# Refining a minibinder against an acyloxyacyl hydrolase

The target is an acyloxyacyl hydrolase from Aeromonadaceae, possibly a single domain of it.

Target sequence: MNKTLLLLFALAAAPAQADWSLVVGAGGGDGADRLSLGAEWQQPAPWFESDSGQFDYGLWFDSSYWELGDDELVQLSLVPTLYYATHADGLRPFAFVGVGPAWISQTRLEQRRFSTQFQFSSRVGVGVALARHSLALEGGHLSNAGIARPNDGLTSWGVSYRYNF

Starting binder: NSPYEEQKEYIKEILKAMLKMMLKELKKEIKELKKAKKNGDSKKEIKKIEKQIEGNAFQVIAAALMYAALD

Predicted structure:
């Protein structure tokens, strides 16, 4: 049984206290539109302590579908993400930032040239959580960081919803 | 030497390597912009380079914030 199947099984068998989330999102930028579906595993960040809030570390497993004109591509990414949330009852504001590897199904989206199927995916955002629900406004950037040229990249903005199990 | 301090150090080294790559690309793009302006390239070409710089700067800032948070 390969590691991918083991991960999917672990997600299905996660206990009620597990820090897993289902994440959906939509957005766009640079003329393209995006729809996303993913999962995130999140734990308290053991490297940080603060009286005013809590840092959490997340691993965001994302699949995104991009459209521009008559062209389209699929992005798969694994994005380590650092979260900060204040200690608050009820509605809890949070912010986050992440950068990680990504794979794209083709190296072109209309006139945009990515040159490699390997990319870096970056995210930054702010949001609010209430009980098991989170809503966020986020920015993102896709770029090969100069591995090959042209490196046109893709910058986007959007919203995401997270259900925290 | 806790396991968390070793993890932190390893993550910091990965982030530093990523930042080095991204900063190198950003510096190249800034040089390309200066050259395009000096050569009198079209406004369309200059704007394209400026958008590339803006996007790659976004990525540098994200990686730098993650690095700073571990420091």
């Amino acid at each position: 049984m390969n590691k991918t199947l083991l991960l999917l099984f672990a997600l299905a068998a996660a206990p009620a206290q597990a820090d897993w989330s289902l994440v959906v999102g939509a957005g766009g930028g640079d003329g393209a539109d995006r729809l996303s579906l993913g999962a995130e595993w999140q734990q308290p960040a053991p490297w940080f302590e603060s009286d005013s809030g809590q840092f959490d570390y997340g691993l965001w497993f994302d699949s995104s579908y991009w459209e521009l004109g008559d062209d389209e591509l699929v992005q798969l990414s694994l994005v380590p993400t650092l979260y900060y949330a204040t200690h608050a009852d009820g509605l809890r504001p949070f912010a986050f930032v992440g950068v990680g590897p990504a794979w794209i199904s083709q190296t072109r989206l209309e006139q945009r040239r990515f040159s490699t199927q390997f990319q870096f995916s970056s995210r930054v955002g702010v949001g609010v959580a209430l009980a098991r629900h989170s809503l966020a406004l986020e920015g993102g950037h896709l770029s090969n960081a100069g591995i090959a040229r042209p490196n046109d990249g893709l910058t986007s903005w959007g919203v995401s919803y997270r259900y925290n199990f | 030497n806790s396991p968390y301090e070793e993890q932190k150090e390893y993550i910091k080294e990965i982030l530093k390597a990523m930042l080095k790559m991204m900063l190198k690309e950003l510096k190249k793009e800034i040089k390309e912009l200066k050259k395009a302006k000096k050569n009198g390239d079209s406004k369309k070409e200059i704007k394209k380079i400026e958008k590339q710089i803006e996007g790659n700067a976004f990525q540098v800032i994200a990686a730098a914030l993650m690095y700073a948070a571990l420091d």

All structures and binding effects described here are computed, and none is measured.

## 1. G55→S/N56→G

Problem: What does G55→S/N56→G, in the binder's second helix, do to the starting design?

Solution: It ranks far worse and is dropped. Originally, the G55 backbone hydrogen-bonds to target H141, and N56 to target S143. The variant cannot be placed reliably. Serine may crowd a close approach, or the new glycine may loosen the helix.

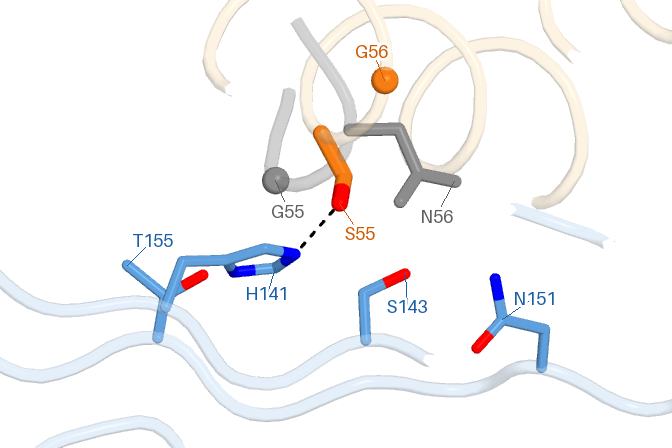
G55→S/N56→G near target H141 and S143, with old side chains gray, new ones orange and target residues blue. Each close-up shows one of several predicted models, with close polar atoms joined by dashes; the description keeps to bonds found in a majority of the models.

## 2. E25→K/E29→Q

Problem: How does E25→K/E29→Q fare in the first helix?

Solution: It underperforms badly in silico, so the start stands. E25 lies against target A145 and G146 and forms a salt bridge with target R149, which E29 grazes. The new binding mode is uncertain, but lysine would plausibly repel that arginine.

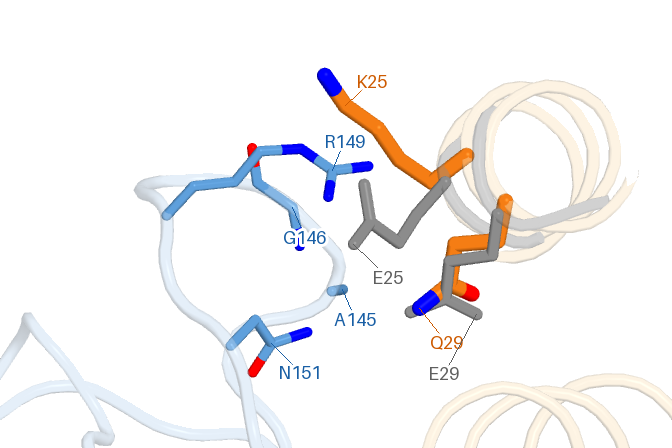
E25→K/E29→Q laid onto the earlier pose, beside target A145, G146 and R149.

## 3. A62→M

Problem: What follows from A62→M in the second helix?

Solution: Affinity is expected to fall, and alanine stays. A62 only brushes target V97, G98, V99 and S122. Methionine yields no dependable model, perhaps because the gap cannot hold so long a side chain.

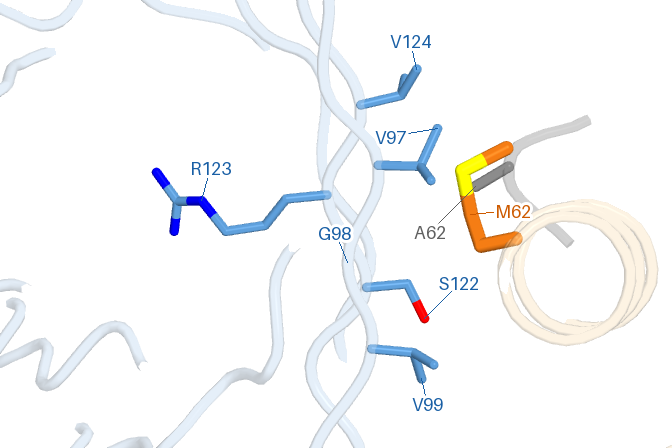
A62→M near target V97, G98, V99 and S122.

## 4. M21→T/M22→L

Problem: How does M21→T/M22→L compare with the start?

Solution: It ranks worse and is discarded. Both methionines rest on target F120, and M21 also meets target I147. The variant's position is unresolved, though shorter, branched side chains may cover this hydrophobic patch less well.

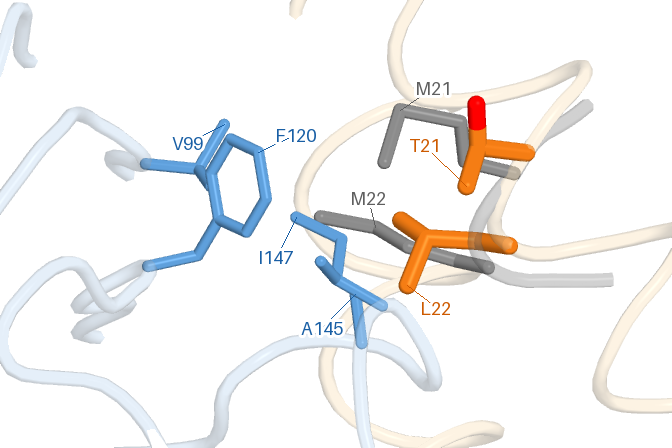
M21→T/M22→L near target F120 and I147.

## 5. Q52→R/A62→L

Problem: What is the effect of Q52→R/A62→L?

Solution: The pair is expected to reduce affinity and is rejected. Q52 skims target N151 and D152, while A62 sits over the target's V97–V99 strand. No trustworthy arrangement emerges. Crowding at 62 would echo design 3, but arginine could also be responsible.

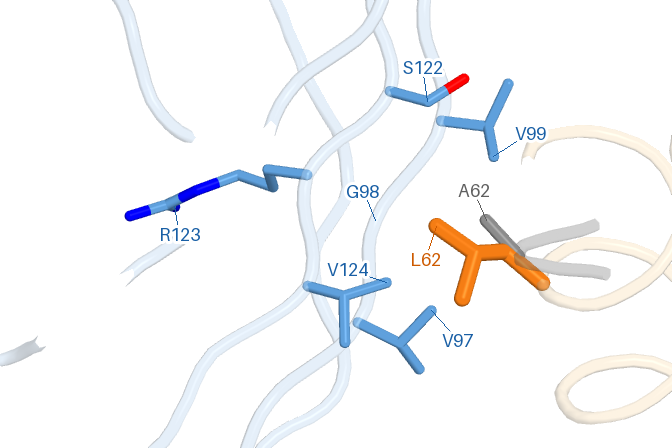
A62→L laid onto the earlier pose, near target V97–V99 and S122.

## 6. I11→L/A69→F

Problem: Where does I11→L/A69→F rank, with one substitution in each helix?

Solution: About level with the start, which is kept. I11 has no consistent contact, and leucine only grazes target P80. A69 meets target F48, and phenylalanine adds target F55 and L82. These extra contacts do not explain the unchanged rank.

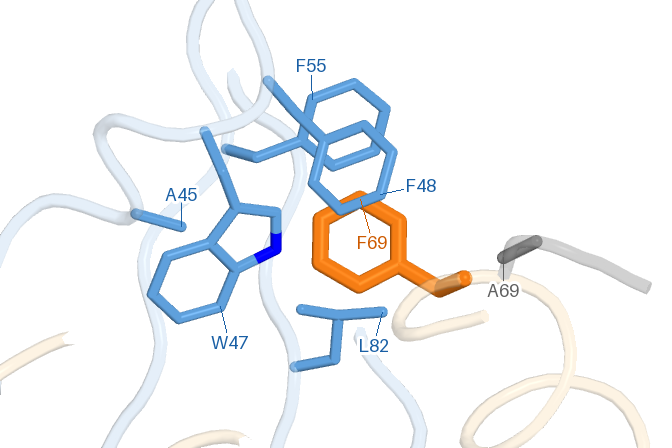
A69→F near target F48, F55 and L82.

## 7. Q59→A/A62→V

Problem: How does the binder respond to Q59→A/A62→V?

Solution: It underperforms in silico, and neither substitution is retained. Q59 hydrogen-bonds to the target's F120 backbone and S122, and leans on its H141. The variant has no reliable placement. Alanine cannot make those bonds, a plausible cost, although valine's share is not isolated here.

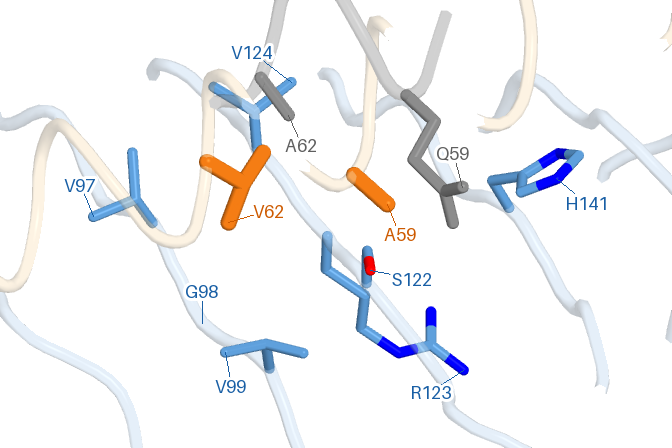
Q59→A/A62→V near target V97–V99, S122 and H141.

## 8. Q52→L/A69→I

Problem: What does Q52→L/A69→I do in the second helix?

Solution: It outperforms the start in silico and becomes the best design so far. L52 rests against target D152, which glutamine hardly reached. I69 extends from target F48 to F55 and L82, and binder L70 now meets L82 too. Fuller packing may help, but phenylalanine reached the same three residues in design 6 without a gain, so the credit cannot be assigned.

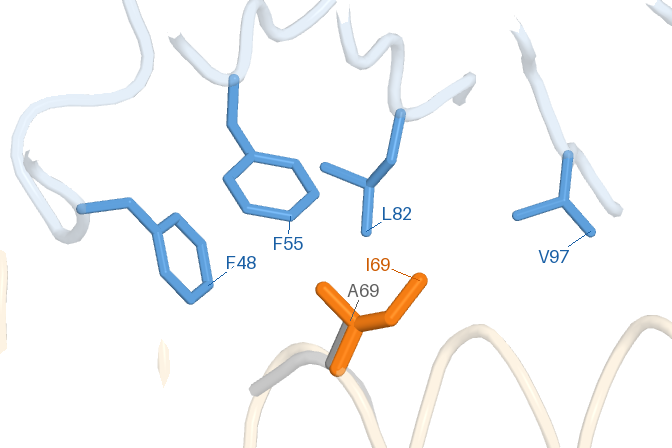
A69→I near target F48, F55 and L82.

## 9. Q59→D

Problem: With L52 and I69 in place, what comes of Q59→D?

Solution: It is expected to enhance affinity and is carried forward. Aspartate gives up the hydrogen bond to target F120, keeps the one to S122 and adds one to H141. Binder M18 loses touch with target V99. A shorter polar side chain may fit this site better.

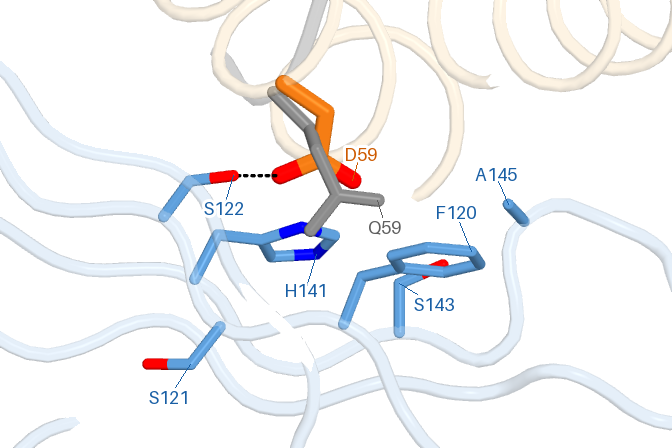
Q59→D near target F120, S122, H141 and S143.

## 10. K8→R/M22→F

Problem: How does K8→R/M22→F compare with design 9?

Solution: It ranks better, and both substitutions join the best design so far. R8 adds target F48 to lysine's contact with W47. F22 keeps target F120 and gains V99 and A145. Binder M18 recovers target V99, while binder N56 loses its bond to target S143. Broader coverage of hydrophobic surface probably helps, though neither substitution is tested alone.

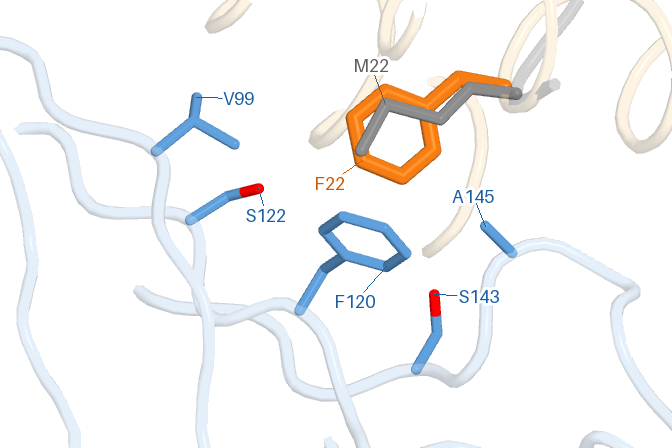
M22→F near target V99, F120 and A145.

## 11. A62→V

Problem: What does A62→V do on its own, added to design 10?

Solution: Predicted affinity is about unchanged, so alanine remains. Valine settles onto target V97, G98, V99 and S122, which alanine only skims. A little extra bulk seems tolerated. This points to Q59→A as the likelier cost in design 7, although the background differs.

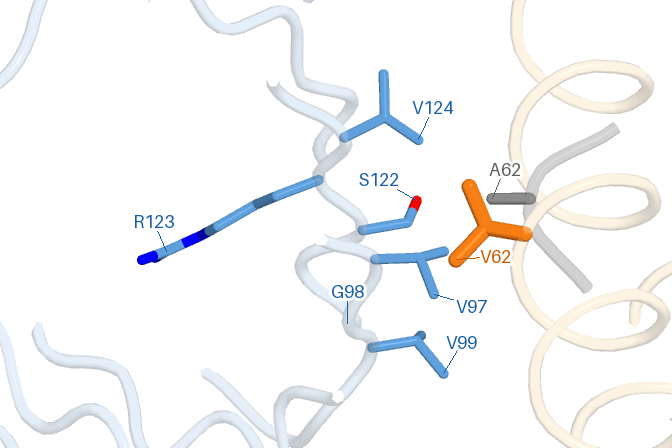
A62→V near target V97–V99 and S122.

## 12. N56→D/L70→I

Problem: How does N56→D/L70→I fare?

Solution: It ranks worse than design 10, which stays. I70 keeps target W47 but loses L82. Like asparagine, D56 makes only glancing contacts, and binder D59 loses a hydrogen bond it has with target S143 in design 10. Either loss could matter.

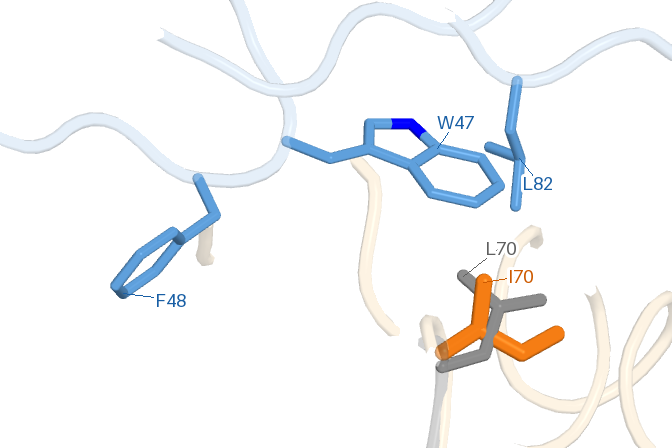
L70→I near target W47, F48 and L82.

## 13. F58→D/I69→L

Problem: What happens with F58→D/I69→L?

Solution: A large drop in affinity is predicted, and the pair is discarded. F58 spans two target strands, S122–V124 and G139–H141, whereas aspartate makes no lasting contact. L69 meets target F55 and L82 just as isoleucine does. The lost ring is the likelier cause, since glycines leave a flat surface suited to an aromatic side chain.

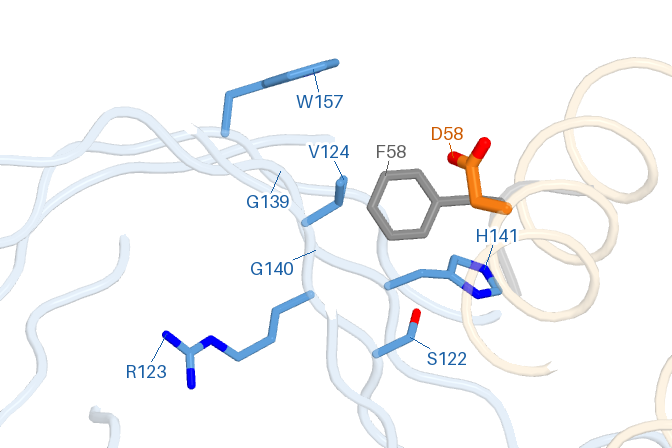
F58→D near target S122–V124 and G139–H141.

## 14. E25→Y

Problem: What is the result of E25→Y?

Solution: It underperforms design 10 in silico, so glutamate stays. Tyrosine keeps target A145 and G146 and gains a hydrogen bond to N151, but forfeits the salt bridge with R149. Binder M21 also slips off target I147. Together with design 2, this suggests the negative charge matters.

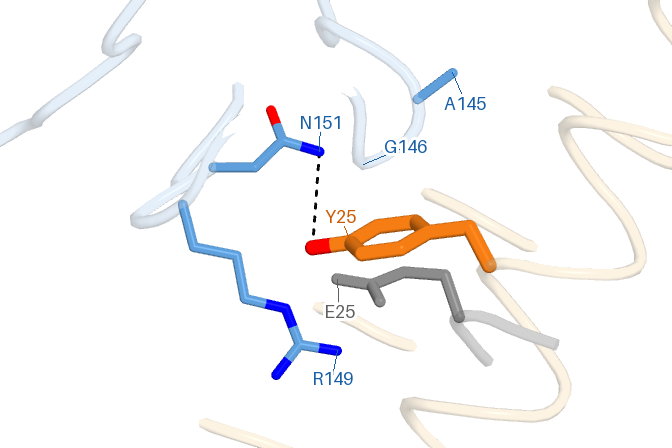
E25→Y near target A145, G146, R149 and N151.

## 15. Y4→N/M21→Y

Problem: How does Y4→N/M21→Y, in the opening loop and first helix, compare?

Solution: It ranks far worse, leaving design 10 in place. Y4 covers target Q43, A45 and W47, while asparagine meets only P46. M21 lies on target F120, A145 and I147, while tyrosine just brushes A145. Both patches lose packing, and either could drive the decline.

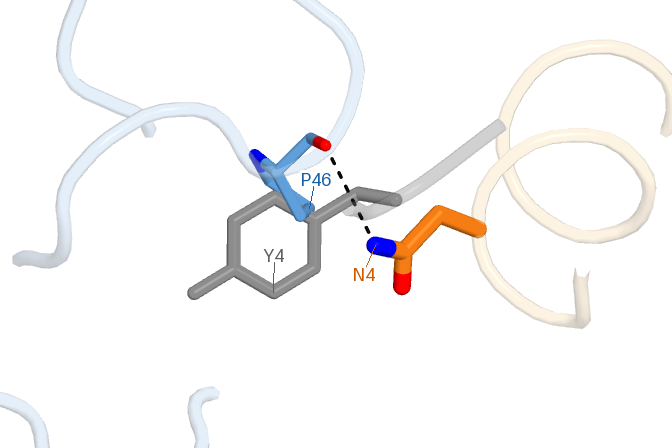
Y4→N near target P46, with the old binder laid onto the new pose.

## 16. R8→W/F58→S

Problem: What does R8→W/F58→S bring?

Solution: Expected affinity falls, and the pair is dropped. W8 meets target W47 and F48, as arginine does. S58 only grazes target S122 and H141, and binder L65 loses target V97. As in design 13, removing the ring at 58 is the probable cost.

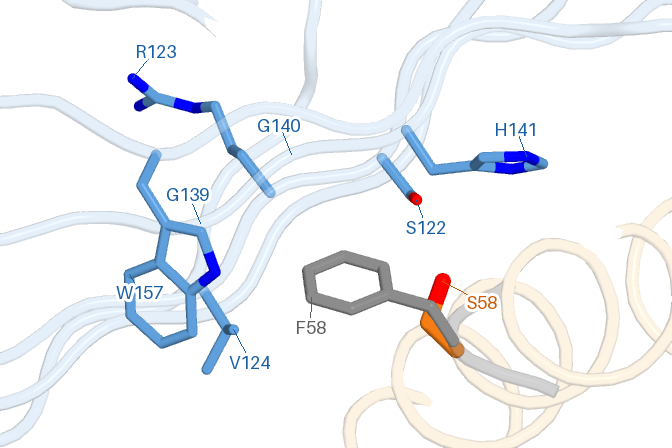
F58→S near target S122–V124 and G139–H141.

## 17. D59→T

Problem: Where does D59→T rank?

Solution: Roughly even with design 10, so aspartate is kept. Of the hydrogen bonds to target S122, H141 and S143, threonine retains only the first, while binder N56 regains S143. A short polar group, charged or not, seems sufficient.

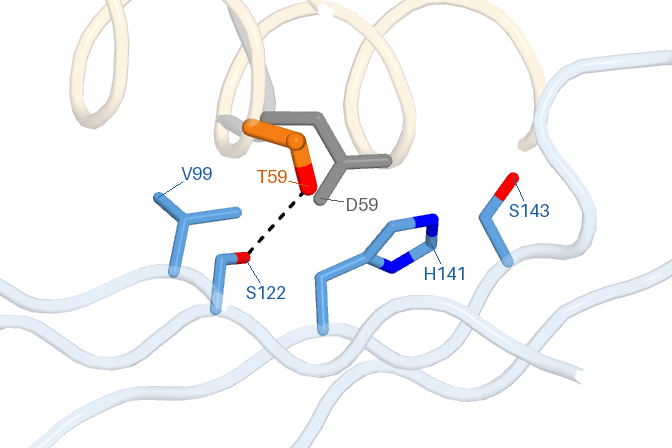
D59→T near target S122, H141 and S143.

## What this target wants from a binder

Design 10 is the best overall. It carries K8→R/M22→F/Q52→L/Q59→D/A69→I, ranks far better than the start and has a confidently predicted interface.

Final binder: NSPYEEQREYIKEILKAMLKMFLKELKKEIKELKKAKKNGDSKKEIKKIEKLIEGNAFDVIAAALMYAILD

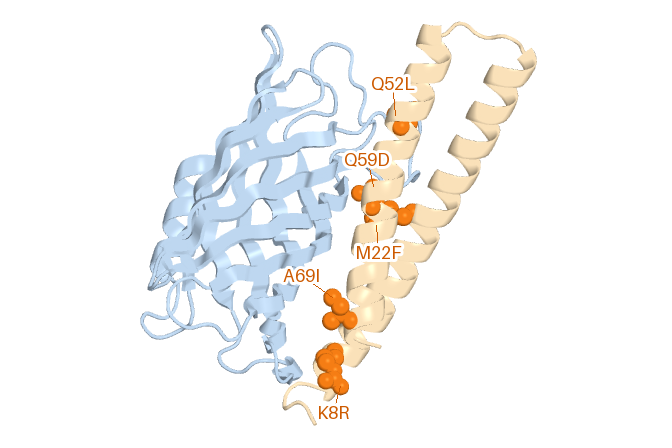
The final complex, with the target pale blue, the binder pale orange and side chains that differ from the start as orange spheres.

The predictions favor broad hydrophobic packing. Binder F58 lays an aromatic ring across target S122–V124 and G139–H141. Binder M18, M21 and F22 surround target F120, and L65 and M66 cover target V97. Binder Y4, R8, I69 and L70 pack over the target patch containing W47, F55 and L82, while binder L52 rests on target D152. Several of these preferences rest on paired substitutions or on modelled contacts alone.

The favored polar features are an acid at binder position 25, facing target R149, and a short hydrogen-bonding residue at 59, facing target S122. Position 62 suits alanine or valine, and G55 is best kept where its backbone bonds to target H141.

The predictions argue against small polar residues at 58, losing the negative charge at 25, long side chains at 62 and thinning the packing at 4 or 21. Extra contacts alone do not guarantee a better rank.